Sequence changes in a minibinder against a Rieske domain-containing protein

The target is a Rieske domain-containing protein from Flavobacteriaceae. Its binding site combines a largely hydrophobic helix near the N-terminus with strands and loops that carry a mix of nonpolar, polar and charged side chains.

Target sequence: MKKYMKNSIFLLQIFLILSCSSDDRSDNNQFLPPSSINYQINLNLPQFNPLKFPGNHLIDRTENGSIKGIIIYNIDDSQYSAFELSDPNHSPNDCSTQTVEGITSTCECDDGNSYNIVTGQQTSGEGQFGLRRYNIRRDGNTLFITN

Starting design, a helical minibinder of 94 residues: DEEEFIRIFEELKRQARELIERLRKRGHERYAEEFEEFKEEYTALFKVLIYEYRKAEKEGDEKEIERLEKEIEKLFKQMEKLIKAVELALKILQ

In silico complex, binder last:
Amino acid sequence: MKKYMKNSIFLLQIFLILSCSSDDRSDNNQFLPPSSINYQINLNLPQFNPLKFPGNHLIDRTENGSIKGIIIYNIDDSQYSAFELSDPNHSPNDCSTQTVEGITSTCECDDGNSYNIVTGQQTSGEGQFGLRRYNIRRDGNTLFITN
Amino acid sequence: DEEEFIRIFEELKRQARELIERLRKRGHERYAEEFEEFKEEYTALFKVLIYEYRKAEKEGDEKEIERLEKEIEKLFKQMEKLIKAVELALKILQ
Repeated sequence: MKKYMKNSIFLLQIFLILSCSSDDRSDNNQFLPPSSINYQINLNLPQFNPLKFPGNHLIDRTENGSIKGIIIYNIDDSQYSAFELSDPNHSPNDCSTQTVEGITSTCECDDGNSYNIVTGQQTSGEGQFGLRRYNIRRDGNTLFITN
Repeated sequence: DEEEFIRIFEELKRQARELIERLRKRGHERYAEEFEEFKEEYTALFKVLIYEYRKAEKEGDEKEIERLEKEIEKLFKQMEKLIKAVELALKILQ
């Protein structure tokens, strides 16, 4: 009991210090339905070629198991980020997609929600959740995206 | 100034790394991994920001330079919060 109480206090203190606006690392987002991603991208295809180069993003809206699509960003030659396109701070609807400029995504619902596509953290708005993160790795000319 | 930003971030990263390793060696692997994830995210963001800062300087885009300096300083504050959180964890956990 004493150990479990100490750990609970510690977890609460971490959230207070680090801010609550990081990416969605938990499964408990009441707004977003589950997504099931086991998806591969061939970087040799012309539509995906920009993802070979650091500093580029791509919004992939294909049927890949995501809710509205996947925001993919090449951080450096060996590291990528991948996030769900649906705004995590309200239920999916016609406007809850995002547009990307630089490393900032902005929800189309005129609700003021914006996010950093490198970290998934909310940069504007008063939501509880960051972007839903997907695992991504590169092997040769293939990106593997899973959750 | 780019060199100063890199020096500051590398020192903050070094401090966080050492504290997280102390937490890991005490057997608190789950907490250490959570802190490590934040450190890795902030490191990735720094790489992006410093690349854009170099580009803005090369292009002479003064508005972009000022914006990026603010973003880099926000990131330093996030790293300092991470360091403080790990210091608190080390103090509370045995």

All structures and outcomes here are computed predictions, and none has been verified by measurement. Each variant is built on the running best and compared with it, and its mutations are carried forward only if it comes out ahead.

1. The first mutation is A89S, in binder helix 3, where the alanine rests against target F10. Binding is predicted to suffer. The variant cannot be placed on the target with confidence, so there are no new contacts to inspect. One possibility is that a small polar side chain is a poor partner for an aromatic ring.

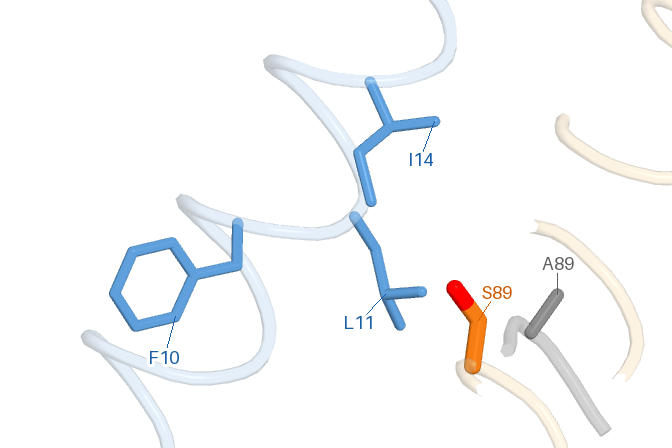
A89S beside target F10, L11 and I14, with the old side chain gray, the new one orange and target residues blue. These views use one predicted model apiece and draw its polar contacts as dashes; a bond that most other predictions lack is treated as absent in the text.

2. K81L replaces a helix 3 lysine that only grazes target I17 and L18. Predicted engagement is comparable to the running best. The leucine finds no lasting contact, which may be why the added hydrophobicity brings nothing. Small changes elsewhere seem to offset each other: binder E41 gains a hydrogen bond to target Q121, for example, while binder L82 leaves target L18.

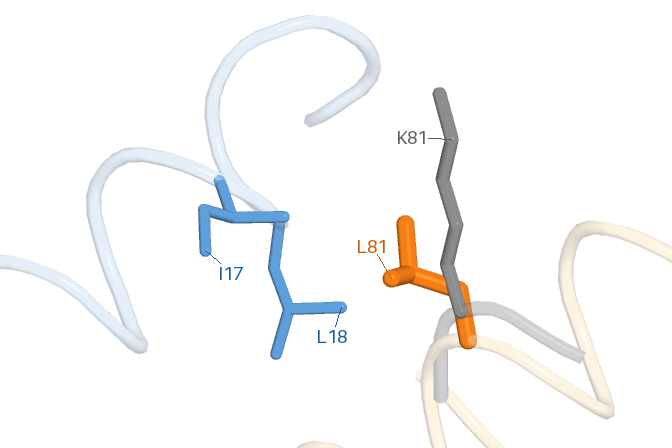
K81L with target I17 and L18.

3. Q78K puts a positive charge on helix 3, where the glutamine lightly brushes target L18 and Q121. The computed verdict is destabilizing for binding. No reliable binding arrangement emerges. A charge near a leucine could be costly to shield from water, but that is conjecture.

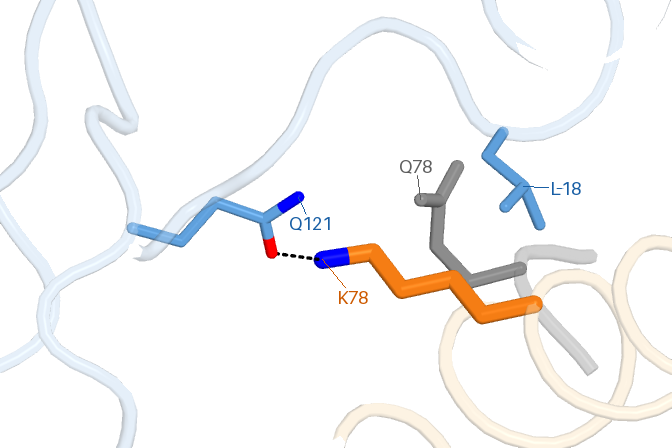
Q78K with target L18 and Q121.

4. F38W enlarges a helix 2 aromatic residue that lies against target L18 and S22. The mutation is predicted to be unfavorable for binding. The binder's placement becomes uncertain, perhaps because the larger indole ring does not fit the space that phenylalanine occupies.

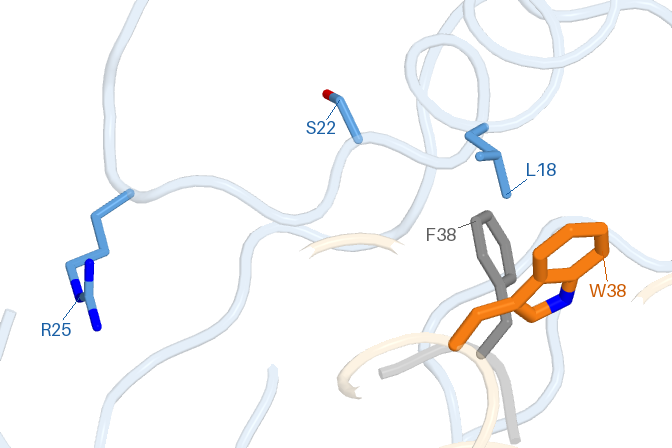
F38W beside target L18, S22 and R25.

5. Q78I returns to the binder glutamine at the fringe of target L18 and Q121, this time with a nonpolar side chain. The modelled complex appears less stable than the running best. Its geometry is too uncertain to explain the loss. Isoleucine branches at the beta carbon, right next to the backbone, and may sit awkwardly at this spot in the helix.

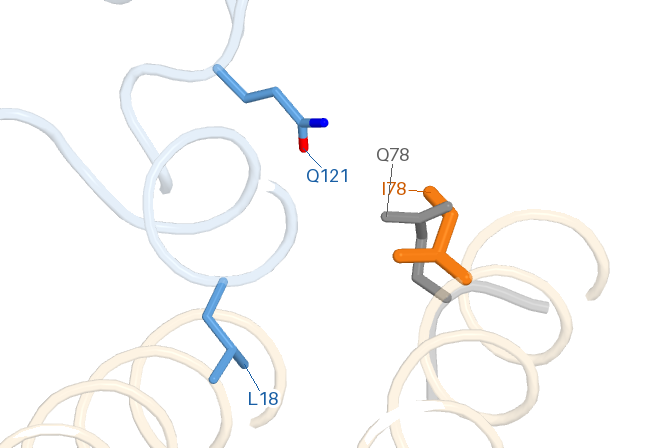
Q78I near target L18 and Q121.

6. L49I swaps a helix 2 leucine, in marginal contact with target I103, for its isomer. The binder's predicted hold loosens sharply. No dependable pose results, and so slight an original contact does not account for so large a loss. Leucine's shape may matter for the packing of the binder's own helices.

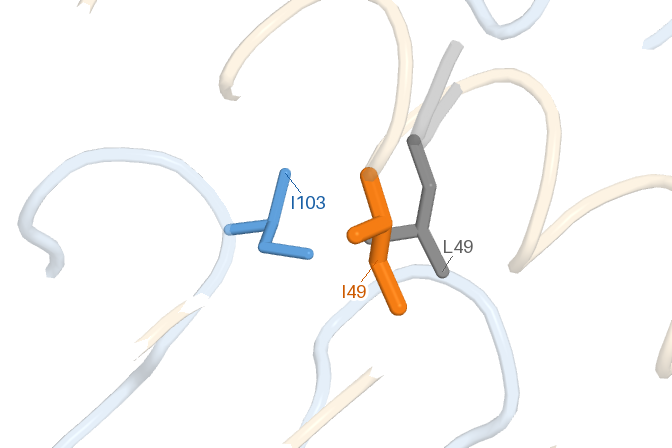
L49I next to target I103.

7. The binder is changed by K81I, again at the lysine that skims target I17 and L18. Weaker binding is predicted, with no trustworthy placement on the target. Since leucine is tolerated here, losing the charge is unlikely to be the cause. Isoleucine's beta branching and lower helix propensity are more plausible.

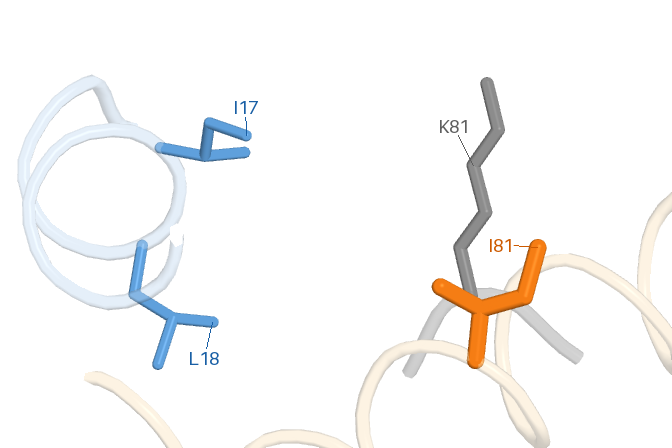
K81I alongside target I17 and L18.

8. Y51R replaces a helix 2 tyrosine that has no consistent contact with the target. Predicted engagement improves greatly, and this variant becomes the running best. The arginine lies against target P54 and forms hydrogen bonds to target Y73 and the backbone of I75. Its long stem and hydrogen-bond-donating guanidinium tip probably turn an idle position into an anchor on the strands. Packing along the target helix also rearranges, with binder Y31 gaining target F15 and L18 and binder F35 losing target I14.

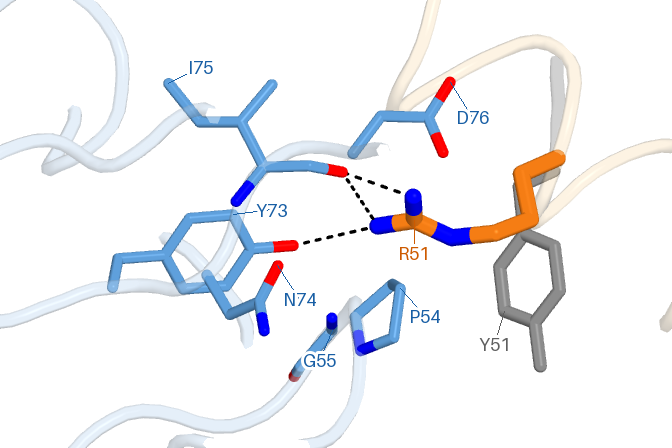
Y51R among target P54, G55 and Y73 to D76.

9. With Y51R in place, F38R changes the binder phenylalanine that now contacts target L18 and S21. It is computed to stabilize binding and is carried forward. The arginine donates a hydrogen bond to the backbone of target L18 and rests against S21 and S22, while binder Y42 and Q78 gain hydrogen bonds to target Q121. The end of the target helix offers serines and backbone carbonyls, which likely suit a flexible donor better than either aromatic ring.

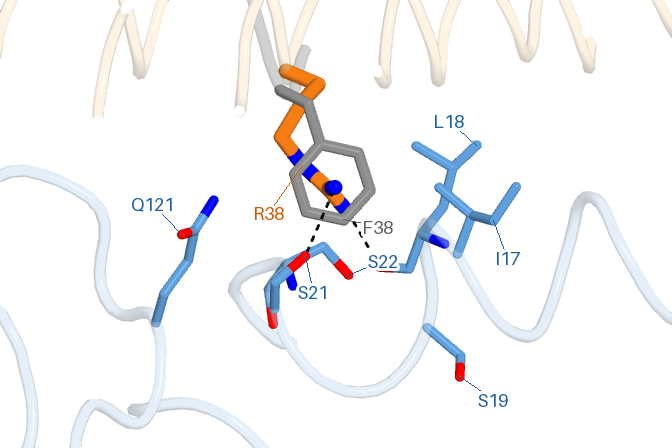
F38R with target L18, S21, S22 and Q121.

10. R51S shortens the binder arginine that reaches target P54, Y73 and the I75 backbone. This is expected to be unfavorable for binding. Serine keeps none of those contacts. It can form hydrogen bonds, but is presumably too short to span the gap.

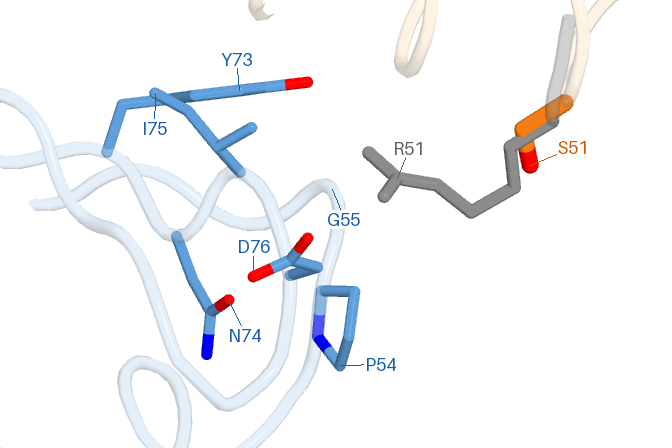
R51S facing target P54, Y73 and I75.

11. R38F+V48M alters two helix 2 residues: the arginine that engages target L18, S21 and S22, and a valine nestled against target Y73, I75 and I103. Carrying both, the modelled complex appears less stable than the running best. The binder sits differently, with its F38 against target N49, K52 and F53 and its M48 making no persistent contact. Losing the arginine's hydrogen bond or the valine's compact fit could each contribute, but this variant cannot separate them.

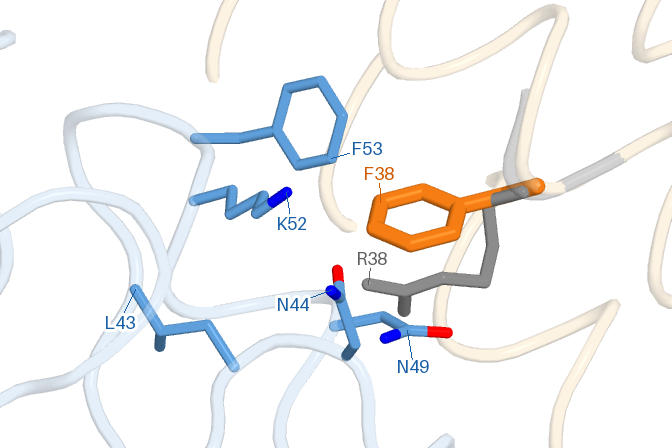
R38F near target N49, K52 and F53, with the old binder overlaid on the new pose.

12. I92T puts a smaller, more polar residue near the end of helix 3, where isoleucine leans on target F10 and L11. The predicted hold is essentially unchanged. Threonine makes only glancing contact with target F10, L11 and I14, which suggests that close packing here contributes little.

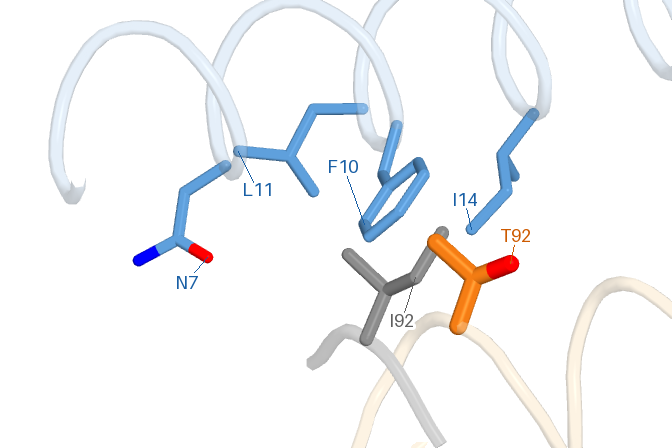
I92T with target N7, F10, L11 and I14.

13. A89K lengthens a binder alanine that, in the running best, only just reaches target I14. No net effect on binding is predicted. The binder shifts, the lysine grazes target I17, and binder F35 loses its contact with target L18. Lysine's long nonpolar stem may be easier to accommodate than serine's hydroxyl, though A89S is tested on a different background.

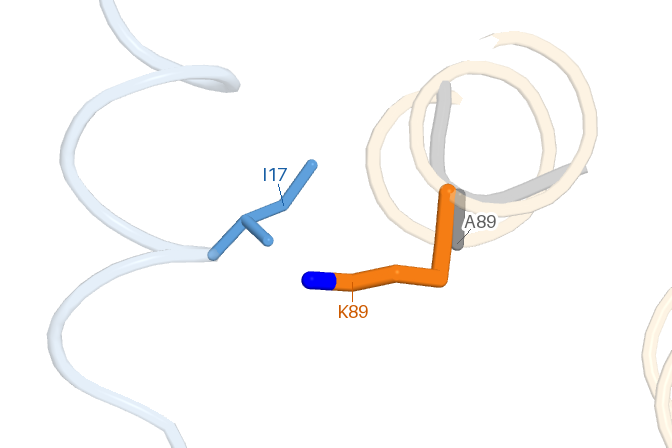
A89K near target I17, with the old binder superimposed on the new pose.

14. R51K keeps the positive charge of the binder residue that contacts target P54, Y73 and I75. Predicted engagement falls far below the running best. Lysine barely reaches P54 and makes neither hydrogen bond, so arginine's reach and broad, flat head seem to matter more than charge alone. The contacts do not explain why lysine costs more than serine.

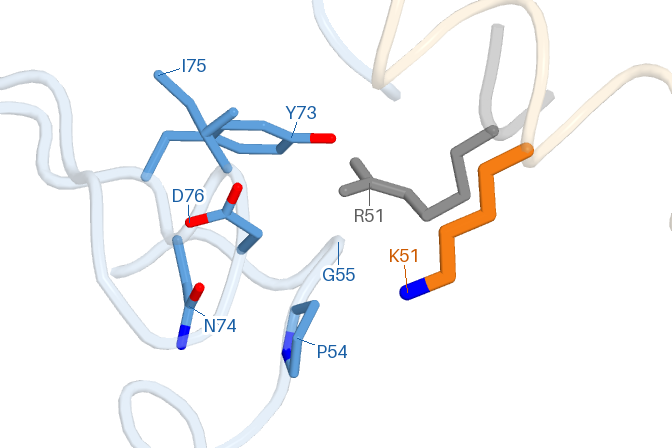
R51K opposite target P54, Y73 and I75.

15. Q78M replaces the binder glutamine that now forms a hydrogen bond to target Q121. The computed verdict is neutral. Methionine keeps only faint contact with Q121, so that bond looks dispensable. Being uncharged and unbranched near the backbone, it may mimic glutamine better than lysine or isoleucine does, although those two are tested on the starting design.

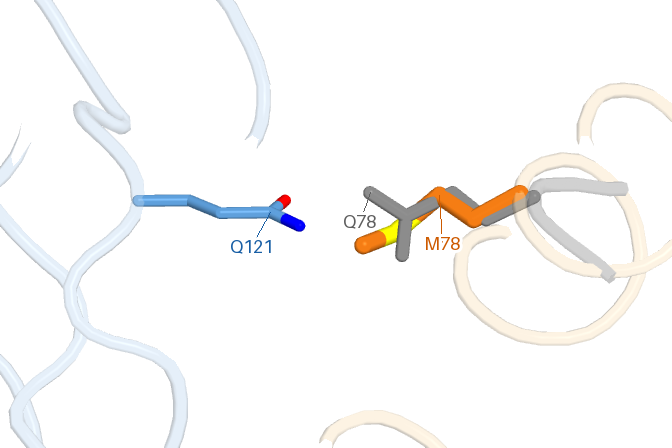
Q78M beside target Q121.

16. I92L reshapes the binder side chain lying against target F10 and L11. It is predicted to be neutral for binding. Leucine retains only the F10 contact, and binder Q78 loses its hydrogen bond to target Q121. Taken with I92T, this points to a tolerant position at the edge of the interface.

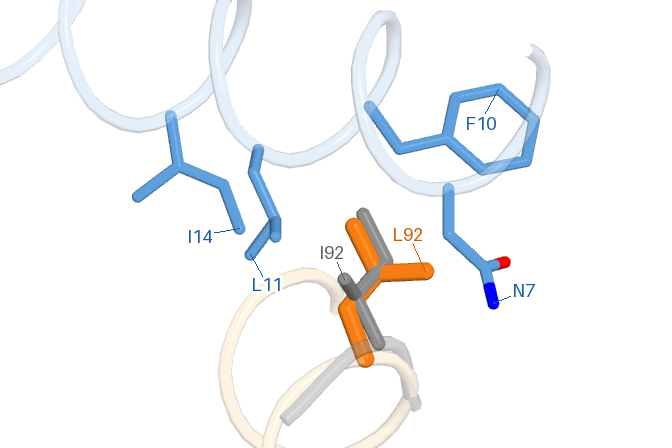
I92L near target N7, F10, L11 and I14.

17. E37Q+E41D changes two helix 2 glutamates. Binder E37 has no stable target contact in the running best, while E41 touches target T119, forms a salt bridge with R133 and lies close to the negatively charged D23. The predicted hold tightens, and both mutations are kept. Binder Q37 now rests against target R133, and binder D41 keeps the T119 contact and the salt bridge without crowding D23. Less charge repulsion is a likely reason, but neither mutation is tested alone, so the credit goes to the pair.

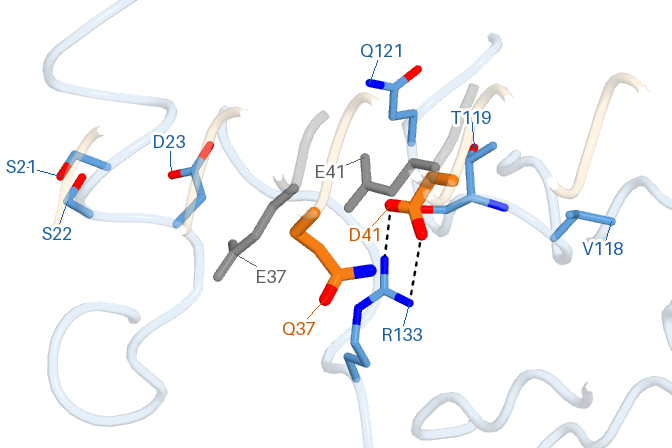
E37Q+E41D with target D23, T119, Q121 and R133.

The best design overall carries E37Q+F38R+E41D+Y51R. It is predicted to bind far better than the start, and its interface is modelled with confidence.

Final sequence: DEEEFIRIFEELKRQARELIERLRKRGHERYAEEFEQRKEDYTALFKVLIREYRKAEKEGDEKEIERLEKEIEKLFKQMEKLIKAVELALKILQ

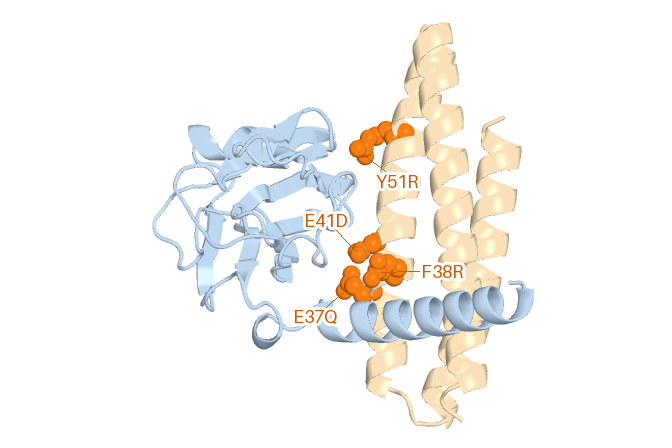
The whole final complex, with the target pale blue, the binder pale orange and side chains that differ from the start as orange spheres.

The predictions favor a binder whose helix 2 carries most of the interface. The clearest preference is for arginine at binder position 51, where it reaches target P54 and the I75 backbone; tyrosine, serine and even lysine fall short. Position 38 also favors arginine over an aromatic ring, although its exact partner varies, and in the final model it lies against target Q121. Near target R133 and D23, the favored combination is a neutral amide at 37 with a short acid at 41, which keeps the salt bridge while avoiding a close like charge.

Around these positions, the final model has binder A44, L45 and V48 providing nonpolar contact with target Y73, I75, V118 and T119. Binder K47 pairs with target D76, and binder Y42 forms a hydrogen bond to target Q121. Binder Y31, F35, L88 and I92 cover the hydrophobic target helix. Most of these residues are never varied, so their roles rest on modelled contacts alone.

None of the helix 3 mutations improves predicted binding, and position 92 accepts both threonine and leucine. The predictions argue against isoleucine at binder positions 49, 78 and 81, most strongly at 49, and against tryptophan at 38, lysine at 78 and serine at 89. They also favor keeping the exact side chain at L49 and R51, where seemingly conservative swaps bring the largest losses.